The target is a DUF86 domain-containing protein from Cytophagales.

Target sequence: MDNQEIINQHLVRIVDLLGEVLAQVKGMDYQTFESNEQVKDTVYENLQEIGQAADELTRHNTFPEDLEVIANLKNFNGATYNQVTETNHQMVFGVIQNDFEEIIDIITEHELYQNRLS

Starting binder sequence: SEEEELSEEEIEAKKEELEAFAEQLLEDYKSGKIDELTFNDLKNLARFHMRMTKSEELEEYFDEVWEEIERRLQ

Backbone model:
Amino acid sequence: MDNQEIINQHLVRIVDLLGEVLAQVKGMDYQTFESNEQVKDTVYENLQEIGQAADELTRHNTFPEDLEVIANLKNFNGATYNQVTETNHQMVFGVIQNDFEEIIDIITEHELYQNRLS
Amino acid sequence: SEEEELSEEEIEAKKEELEAFAEQLLEDYKSGKIDELTFNDLKNLARFHMRMTKSEELEEYFDEVWEEIERRLQ
């Protein structure tokens, strides 16, 4: 599997996970999210997978810098892996609710994502 | 599609949210509830969120807040 195929697979995986997380919290307010341990656990597991996939993707020498959104997704590794506090929950929920739709749009409109779907 | 521009009220609300977040994050770090990796990644997520607003004012405000946080860490 060449580097472009590996990059595309990680982008597809990231988009699928972002969409799943967005769907899991859609319509929820923060208090509902924070108090629902099952939803929170599932969301954090998916965010950890997103962070890991982003980390793997950005380690490739041919990864384009013009898709900076991926580099920022690596921050879910530290935000979800160790020490989980209300500060973690507030930031994570805010990014999901406010930013994930645009993040998905940015990735899915990029040529590296489009090249394997067409 | 382009995002709507934030109103003055929304910008001020985000500034207040950022200030509260930064204070709590610093307290969590100083008390040992979170480690340096978590502190930095949460800081970077907050920066990312400010960039996603497309507001130069909020991006600049993030830098001002974090300069103060860094002074308090020294």

Every structure and every change in binding described here is a computed prediction, and none has been observed experimentally.

Let's talk about L37Y. It is predicted to help binding to the target. In the binder's second helix, L37 rests against the target's G78. Tyrosine keeps that contact and also reaches the target's N77 and Y81. Glycine leaves the backbone exposed, and a broad ring probably covers this patch better than leucine can. This variant becomes our template, the best design so far and the one we build on.

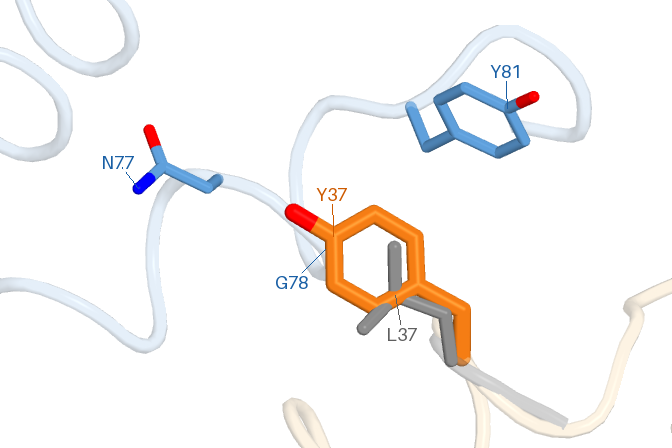
L37Y beside target N77, G78 and Y81, with the old side chain in gray, the new one in orange and target residues in blue. Throughout, dashed lines are the polar contacts of just the one model drawn; the description keeps to bonds found in a majority of the models.

Predicted binding of the target after F48S deteriorates. Farther along the same helix, F48 lies against the target's V69, N72 and I103. Serine hydrogen-bonds to N72 but reaches neither hydrophobic residue, and the binder's N44 loses its hydrogen bond to target N75. The new polar contact apparently cannot make up for the lost nonpolar surface, so we keep phenylalanine.

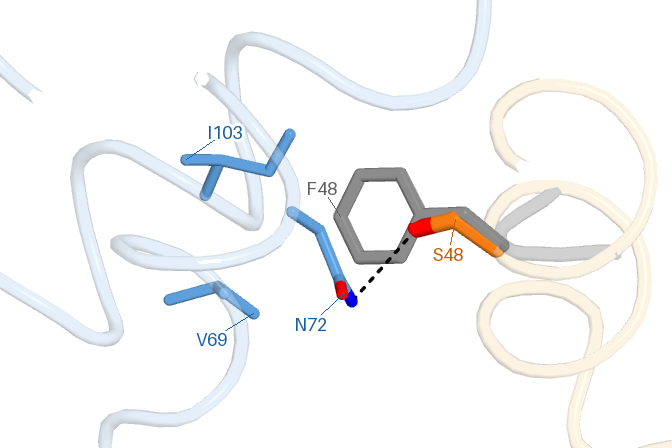
F48S with target V69, N72 and I103.

Following E3L/D28A/A46V, the binder is expected to hold the target less tightly. Position 3, in the binder's opening loop, has no lasting contact with either side chain, and position 46 in the second helix meets target M91 with both. The clearest change is in the first helix, where D28 hydrogen-bonds to the target's T85 and T87, while alanine only grazes T87. Losing those bonds is the likeliest cause, though this variant doesn't isolate it. The template stays.

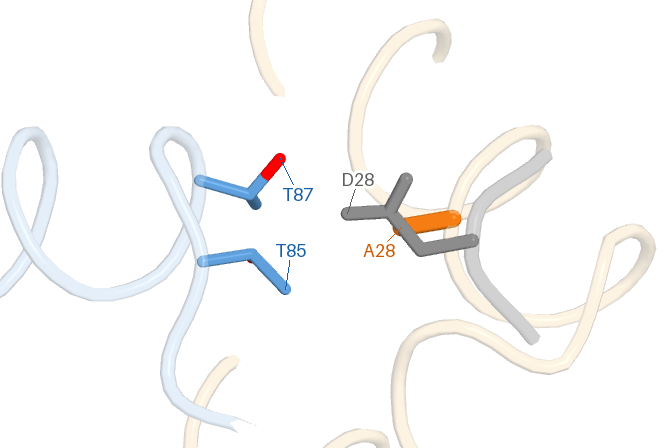
D28A with target T85 and T87.

For L42Y/F48E/M52Y, the predicted binding outlook is negative. All three sit in the binder's second helix. Tyrosine 42 gains a hydrogen bond to the backbone of target A79 but gives up leucine's contact with M91. Glutamate 48, like serine before it, bonds to target N72 and loses V69 and I103, although tyrosine 52 picks up I103. Other contacts shift too, with the binder's Y37 leaving target N77 and G78. The loss at 48 is a plausible contributor, but we can't divide the blame, and we keep none of these substitutions.

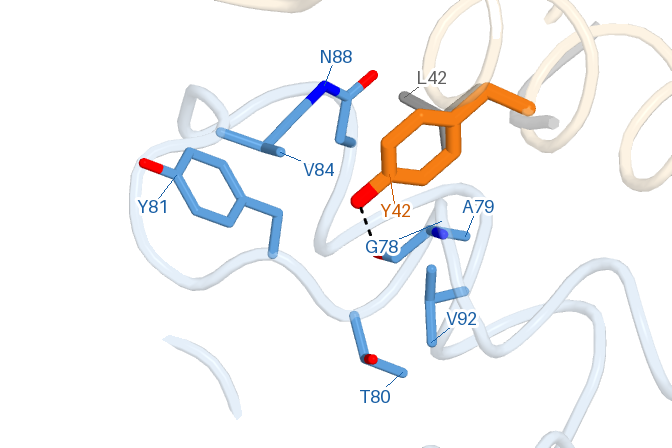
L42Y among target residues including G78, A79, Y81 and N88.

Let's talk about E3D/L42K/K54R. This combination is predicted to hurt binding severely. The variant has no reliable modelled placement on the target, so we can reason only from the old contacts. The substitutions at binder loop positions 3 and 54 preserve charge. L42, however, nestles among the target's A79, N88 and M91, and lysine would bring a charge into that largely nonpolar spot. That makes L42K the main suspect, without proving it. The template is unchanged.

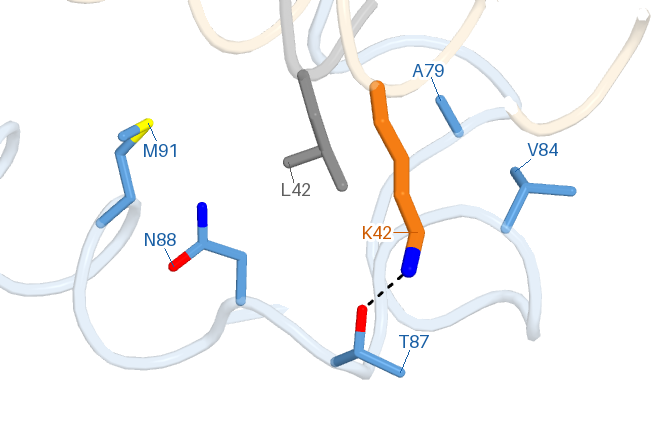
L42K with target A79, V84, T87, N88 and M91.

Predicted binding after K33S remains comparable. K33 sits in the loop between the binder's helices and only brushes the target's Q83 and T85. Serine makes similarly faint contact with N82 and T85. Neither side chain seems to contribute much, and lysine stays.

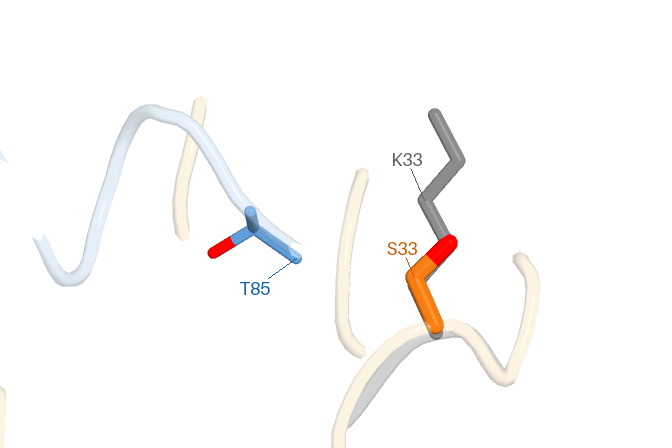
K33S near target T85.

Following E2R/Q24M/D41S, the binder is predicted to bind more tightly. Position 2, in the opening loop, makes no sustained contact before or after. In the first helix, Q24 only skims target T87, whereas methionine lies along E86, T87 and Q90. In the second, serine 41 keeps aspartate's contacts with target N75 and G78 but drops its hydrogen bond to the G78 backbone. Methionine's wider coverage could explain the gain, as could removing a charge from a close-fitting site. We can't separate the effects, and all three substitutions join L37Y in the new template.

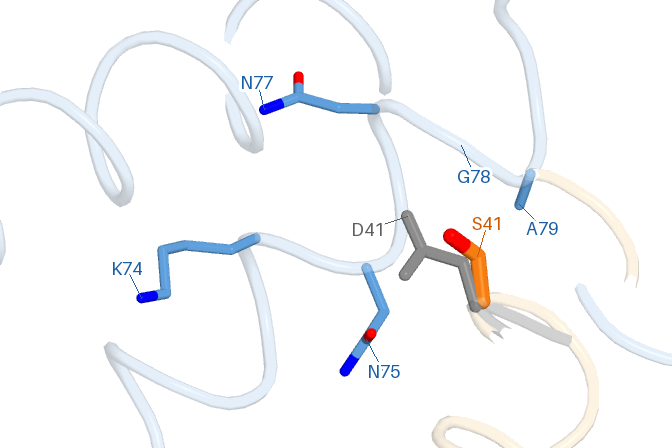
D41S beside the target stretch that includes N75, N77, G78 and A79.

For E3R/A13R/H49Q, the computed binding outlook is neutral. Arginine 3 now reaches the target, forming a salt bridge with D99 and a hydrogen bond to the N98 backbone. Position 13, in the first helix, stays out of contact. In the second helix, H49 leans on target N98 and D99 and hydrogen-bonds to D99. Glutamine preserves that bond, settles against M91 and V95 instead, and bonds to the G94 backbone. These new contacts bring no net advantage, so the template stands.

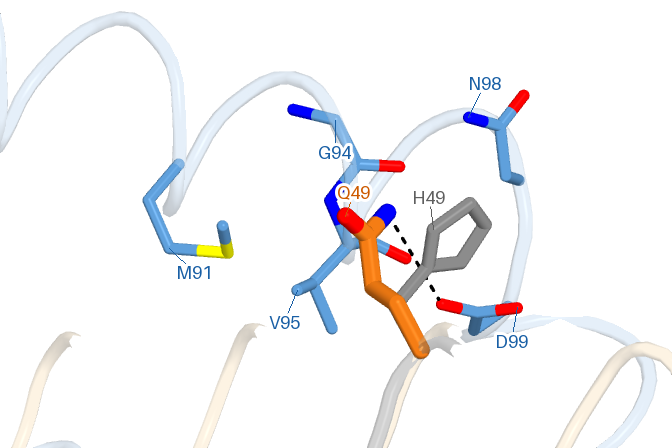
H49Q with target M91, G94, V95, N98 and D99.

Let's talk about I11V. It isn't predicted to change binding appreciably. This position in the binder's first helix has no persistent contact with the target as either isoleucine or valine, so trimming one methyl group plausibly matters little. We keep isoleucine.

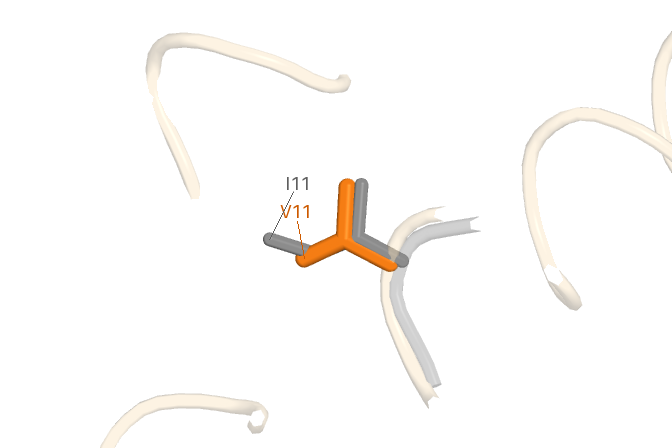
I11V, with no target residue near enough to be drawn.

Modelled binding after S41H deteriorates sharply. The binder's S41 fits against target N75 and G78. Histidine hydrogen-bonds to the N75 backbone and touches A79, but loses G78. Over on the binder's first helix, M24 loses target E86 and Q90, and L25 loses T87. The ring may be too bulky for this close approach, shifting the binder enough to loosen distant contacts. Serine stays.

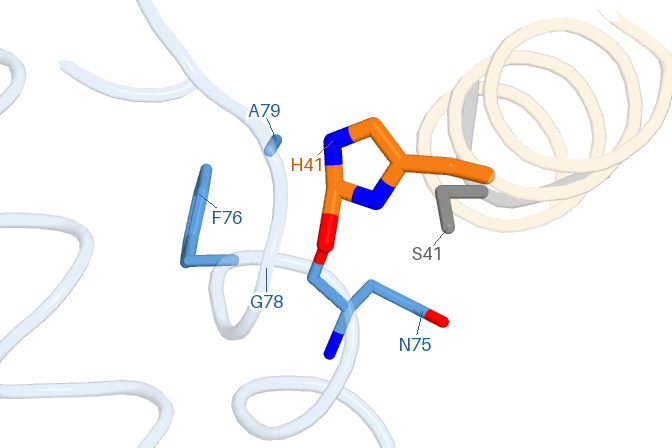
S41H with target N75, F76, G78 and A79.

Following E3R on its own, the binder is expected to bind about as tightly as the template. Glutamate here has no lasting partner, while arginine forms salt bridges with the target's D99 and E102 and a hydrogen bond to the N98 backbone. The charges are complementary, yet the contacts don't translate into a gain, perhaps because they are exposed to water and come from a flexible end of the chain. We don't adopt it.

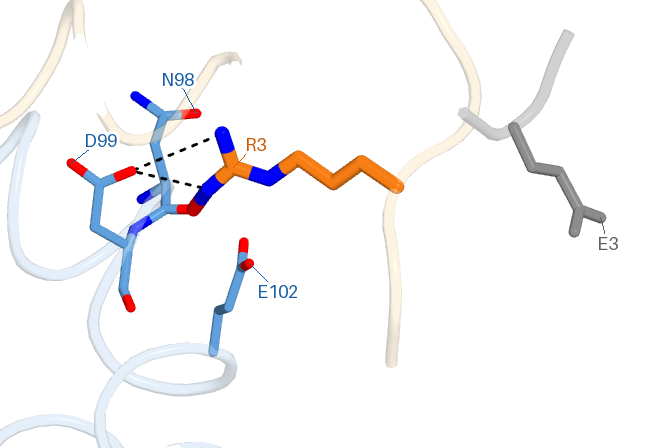
E3R with target N98, D99 and E102, the old binder laid onto the new pose.

For E4P, the predicted binding outlook is neutral. Neither glutamate nor proline engages the target from this spot in the binder's opening loop. The binder's D28 loses some contact with target T85, at no evident cost. The loop seems to tolerate proline's rigidity, but we leave the template as it is.

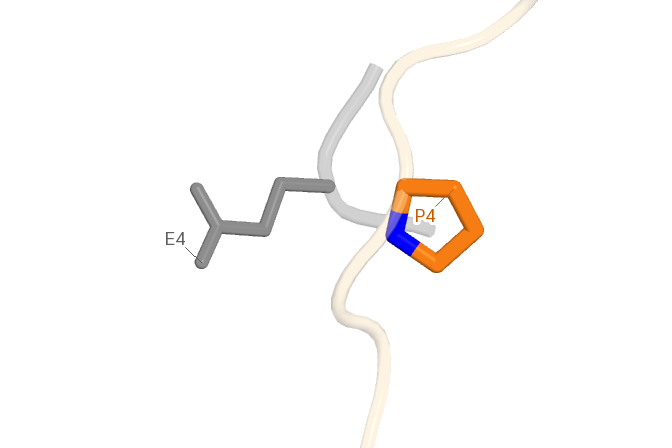
E4P, with no target residue close enough to appear.

Let's talk about E3R/A20E/F48M. Together they leave predicted binding about the same. This time arginine 3 only brushes target E102, which suggests that its salt bridges are not dependable. Position 20, in the first helix, stays clear of the target. Methionine 48 keeps phenylalanine's contacts with target N72 and I103 but loses V69, while the binder's M52 now reaches I103 too. None of the three is carried forward.

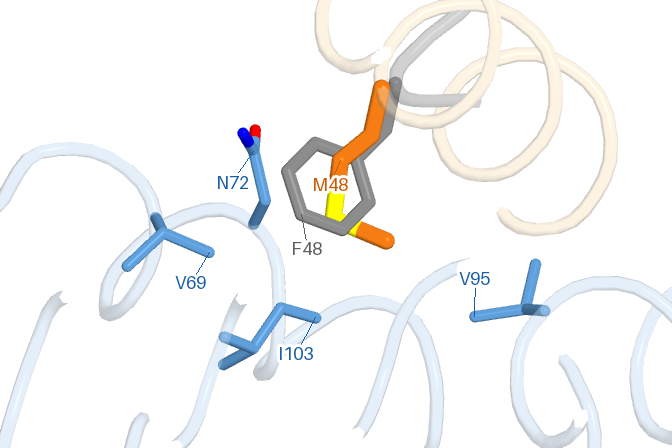
F48M, from E3R/A20E/F48M, with target V69, N72, V95 and I103.

Predicted binding after F48M alone remains comparable. Again methionine covers target N72 and I103 without V69, and the binder's M52 gains I103. Compare that with serine, and with glutamate in its combined variant, where position 48 lost both hydrophobic partners. The site seems to need a sizeable nonpolar side chain, which doesn't have to be aromatic. With nothing gained, we keep F48.

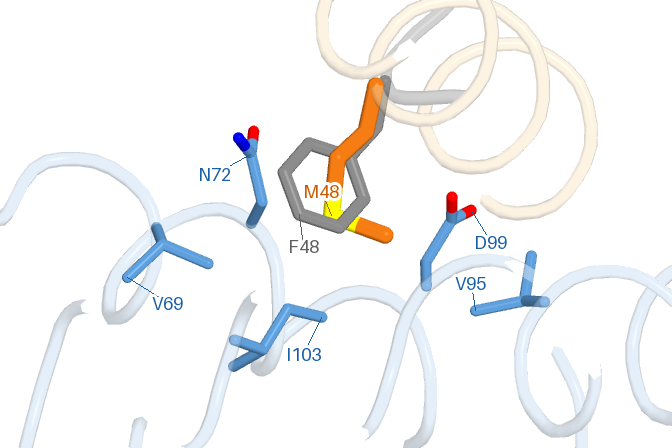
F48M with target V69, N72, V95, D99 and I103.

Following K33H/Y37V/L45K, the binder is predicted to bind far less tightly. The modelled complex is too uncertain for us to read new contacts. Binder loop position 33 was peripheral and tolerated serine. Valine at 37 removes the ring that covered target N77, G78 and Y81. L45, in the middle of the second helix, lay against the target's N75, F76 and M91, where a charged lysine would probably be hard to bury. Either of those two substitutions could be responsible, or both, and the variant is set aside.

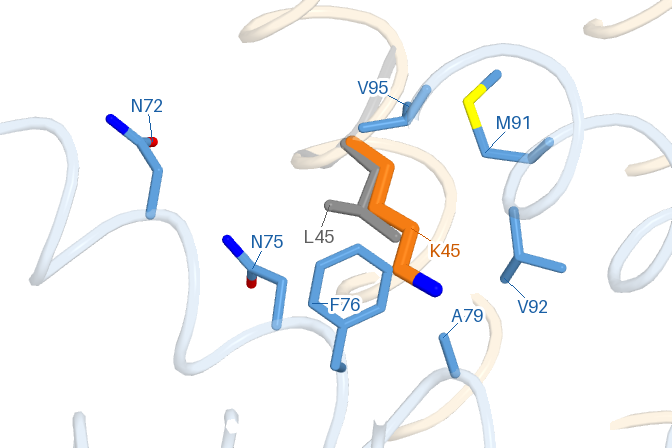
L45K among target residues including N75, F76 and M91, the variant laid onto the template's pose.

For M24R/S41Q/A46G, the computed binding outlook is strongly negative. Arginine 24 trades methionine's broad contact with target E86, T87 and Q90 for a hydrogen bond to Q90. Glutamine 41 keeps target N75 and G78 and hydrogen-bonds to both, while the binder's D35 shifts from target Y81 toward Q83. Position 46 only grazes target M91 either way, but glycine tends to destabilize a helix. Lost coverage at 24, crowding at 41 and a weaker helix are all possible causes. We keep the template.

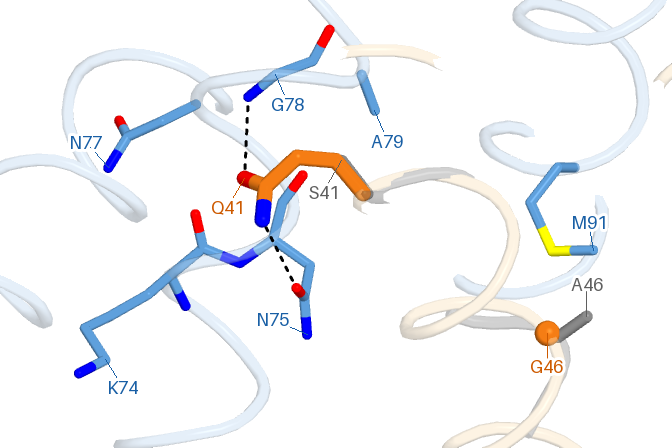
S41Q and A46G with target residues including N75, G78, A79 and M91.

Let's talk about K54N. It is predicted to make little difference to binding. In the loop after the binder's second helix, K54 forms a salt bridge with target E102, which asparagine hardly reaches. The binder's D28 also loses some contact with target T85. This salt bridge at the rim appears dispensable, though removing it offers no benefit, so lysine stays.

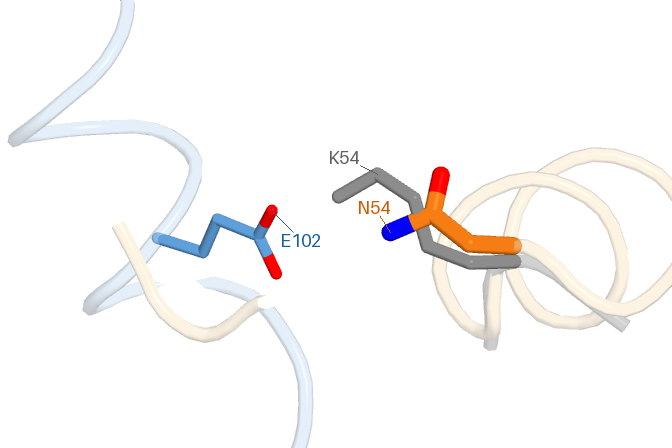
K54N with target E102.

The best design overall is therefore E2R/Q24M/L37Y/D41S. It is predicted to bind better than the starting binder, and its interface is modelled with confidence.

Final binder sequence: SREEELSEEEIEAKKEELEAFAEMLLEDYKSGKIDEYTFNSLKNLARFHMRMTKSEELEEYFDEVWEEIERRLQ

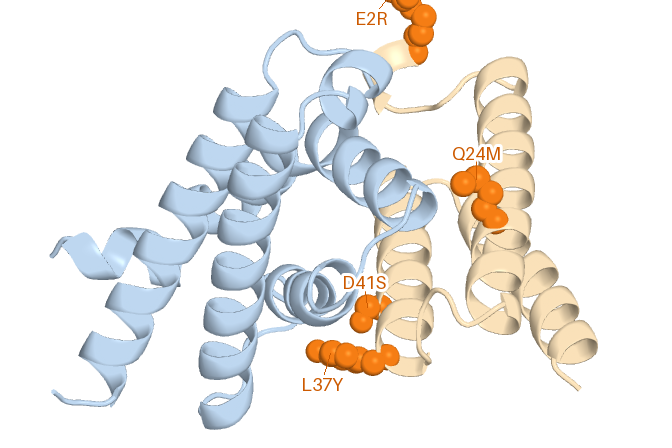
The whole final complex, with the target in pale blue, the binder in pale orange and the side chains that differ from the start as orange spheres.

So what does this target want from a binder? The predictions favor a nonpolar face on the binder's second helix, with L42 and L45 against the target's A79, F76 and M91, and a large hydrophobic residue at 48, phenylalanine or methionine, reaching I103. They favor tyrosine at binder position 37, over target N77, G78 and Y81, and a small side chain such as serine at 41. On the binder's first helix, F21, M24 and L25 gather around target T87, and D28 hydrogen-bonds to T85 and T87. The support for positions 24, 28, 42 and 45 comes only from combined variants, and F21 and L25 were never varied.

The predictions argue against a small polar residue at binder position 48 and a bulky ring at 41, and, less directly, against lysine at 42 or 45 and glycine at 46. A new hydrogen bond does not appear to repay lost nonpolar contact, and adding or removing salt bridges at the target's acidic rim, around D99 and E102, makes little predicted difference.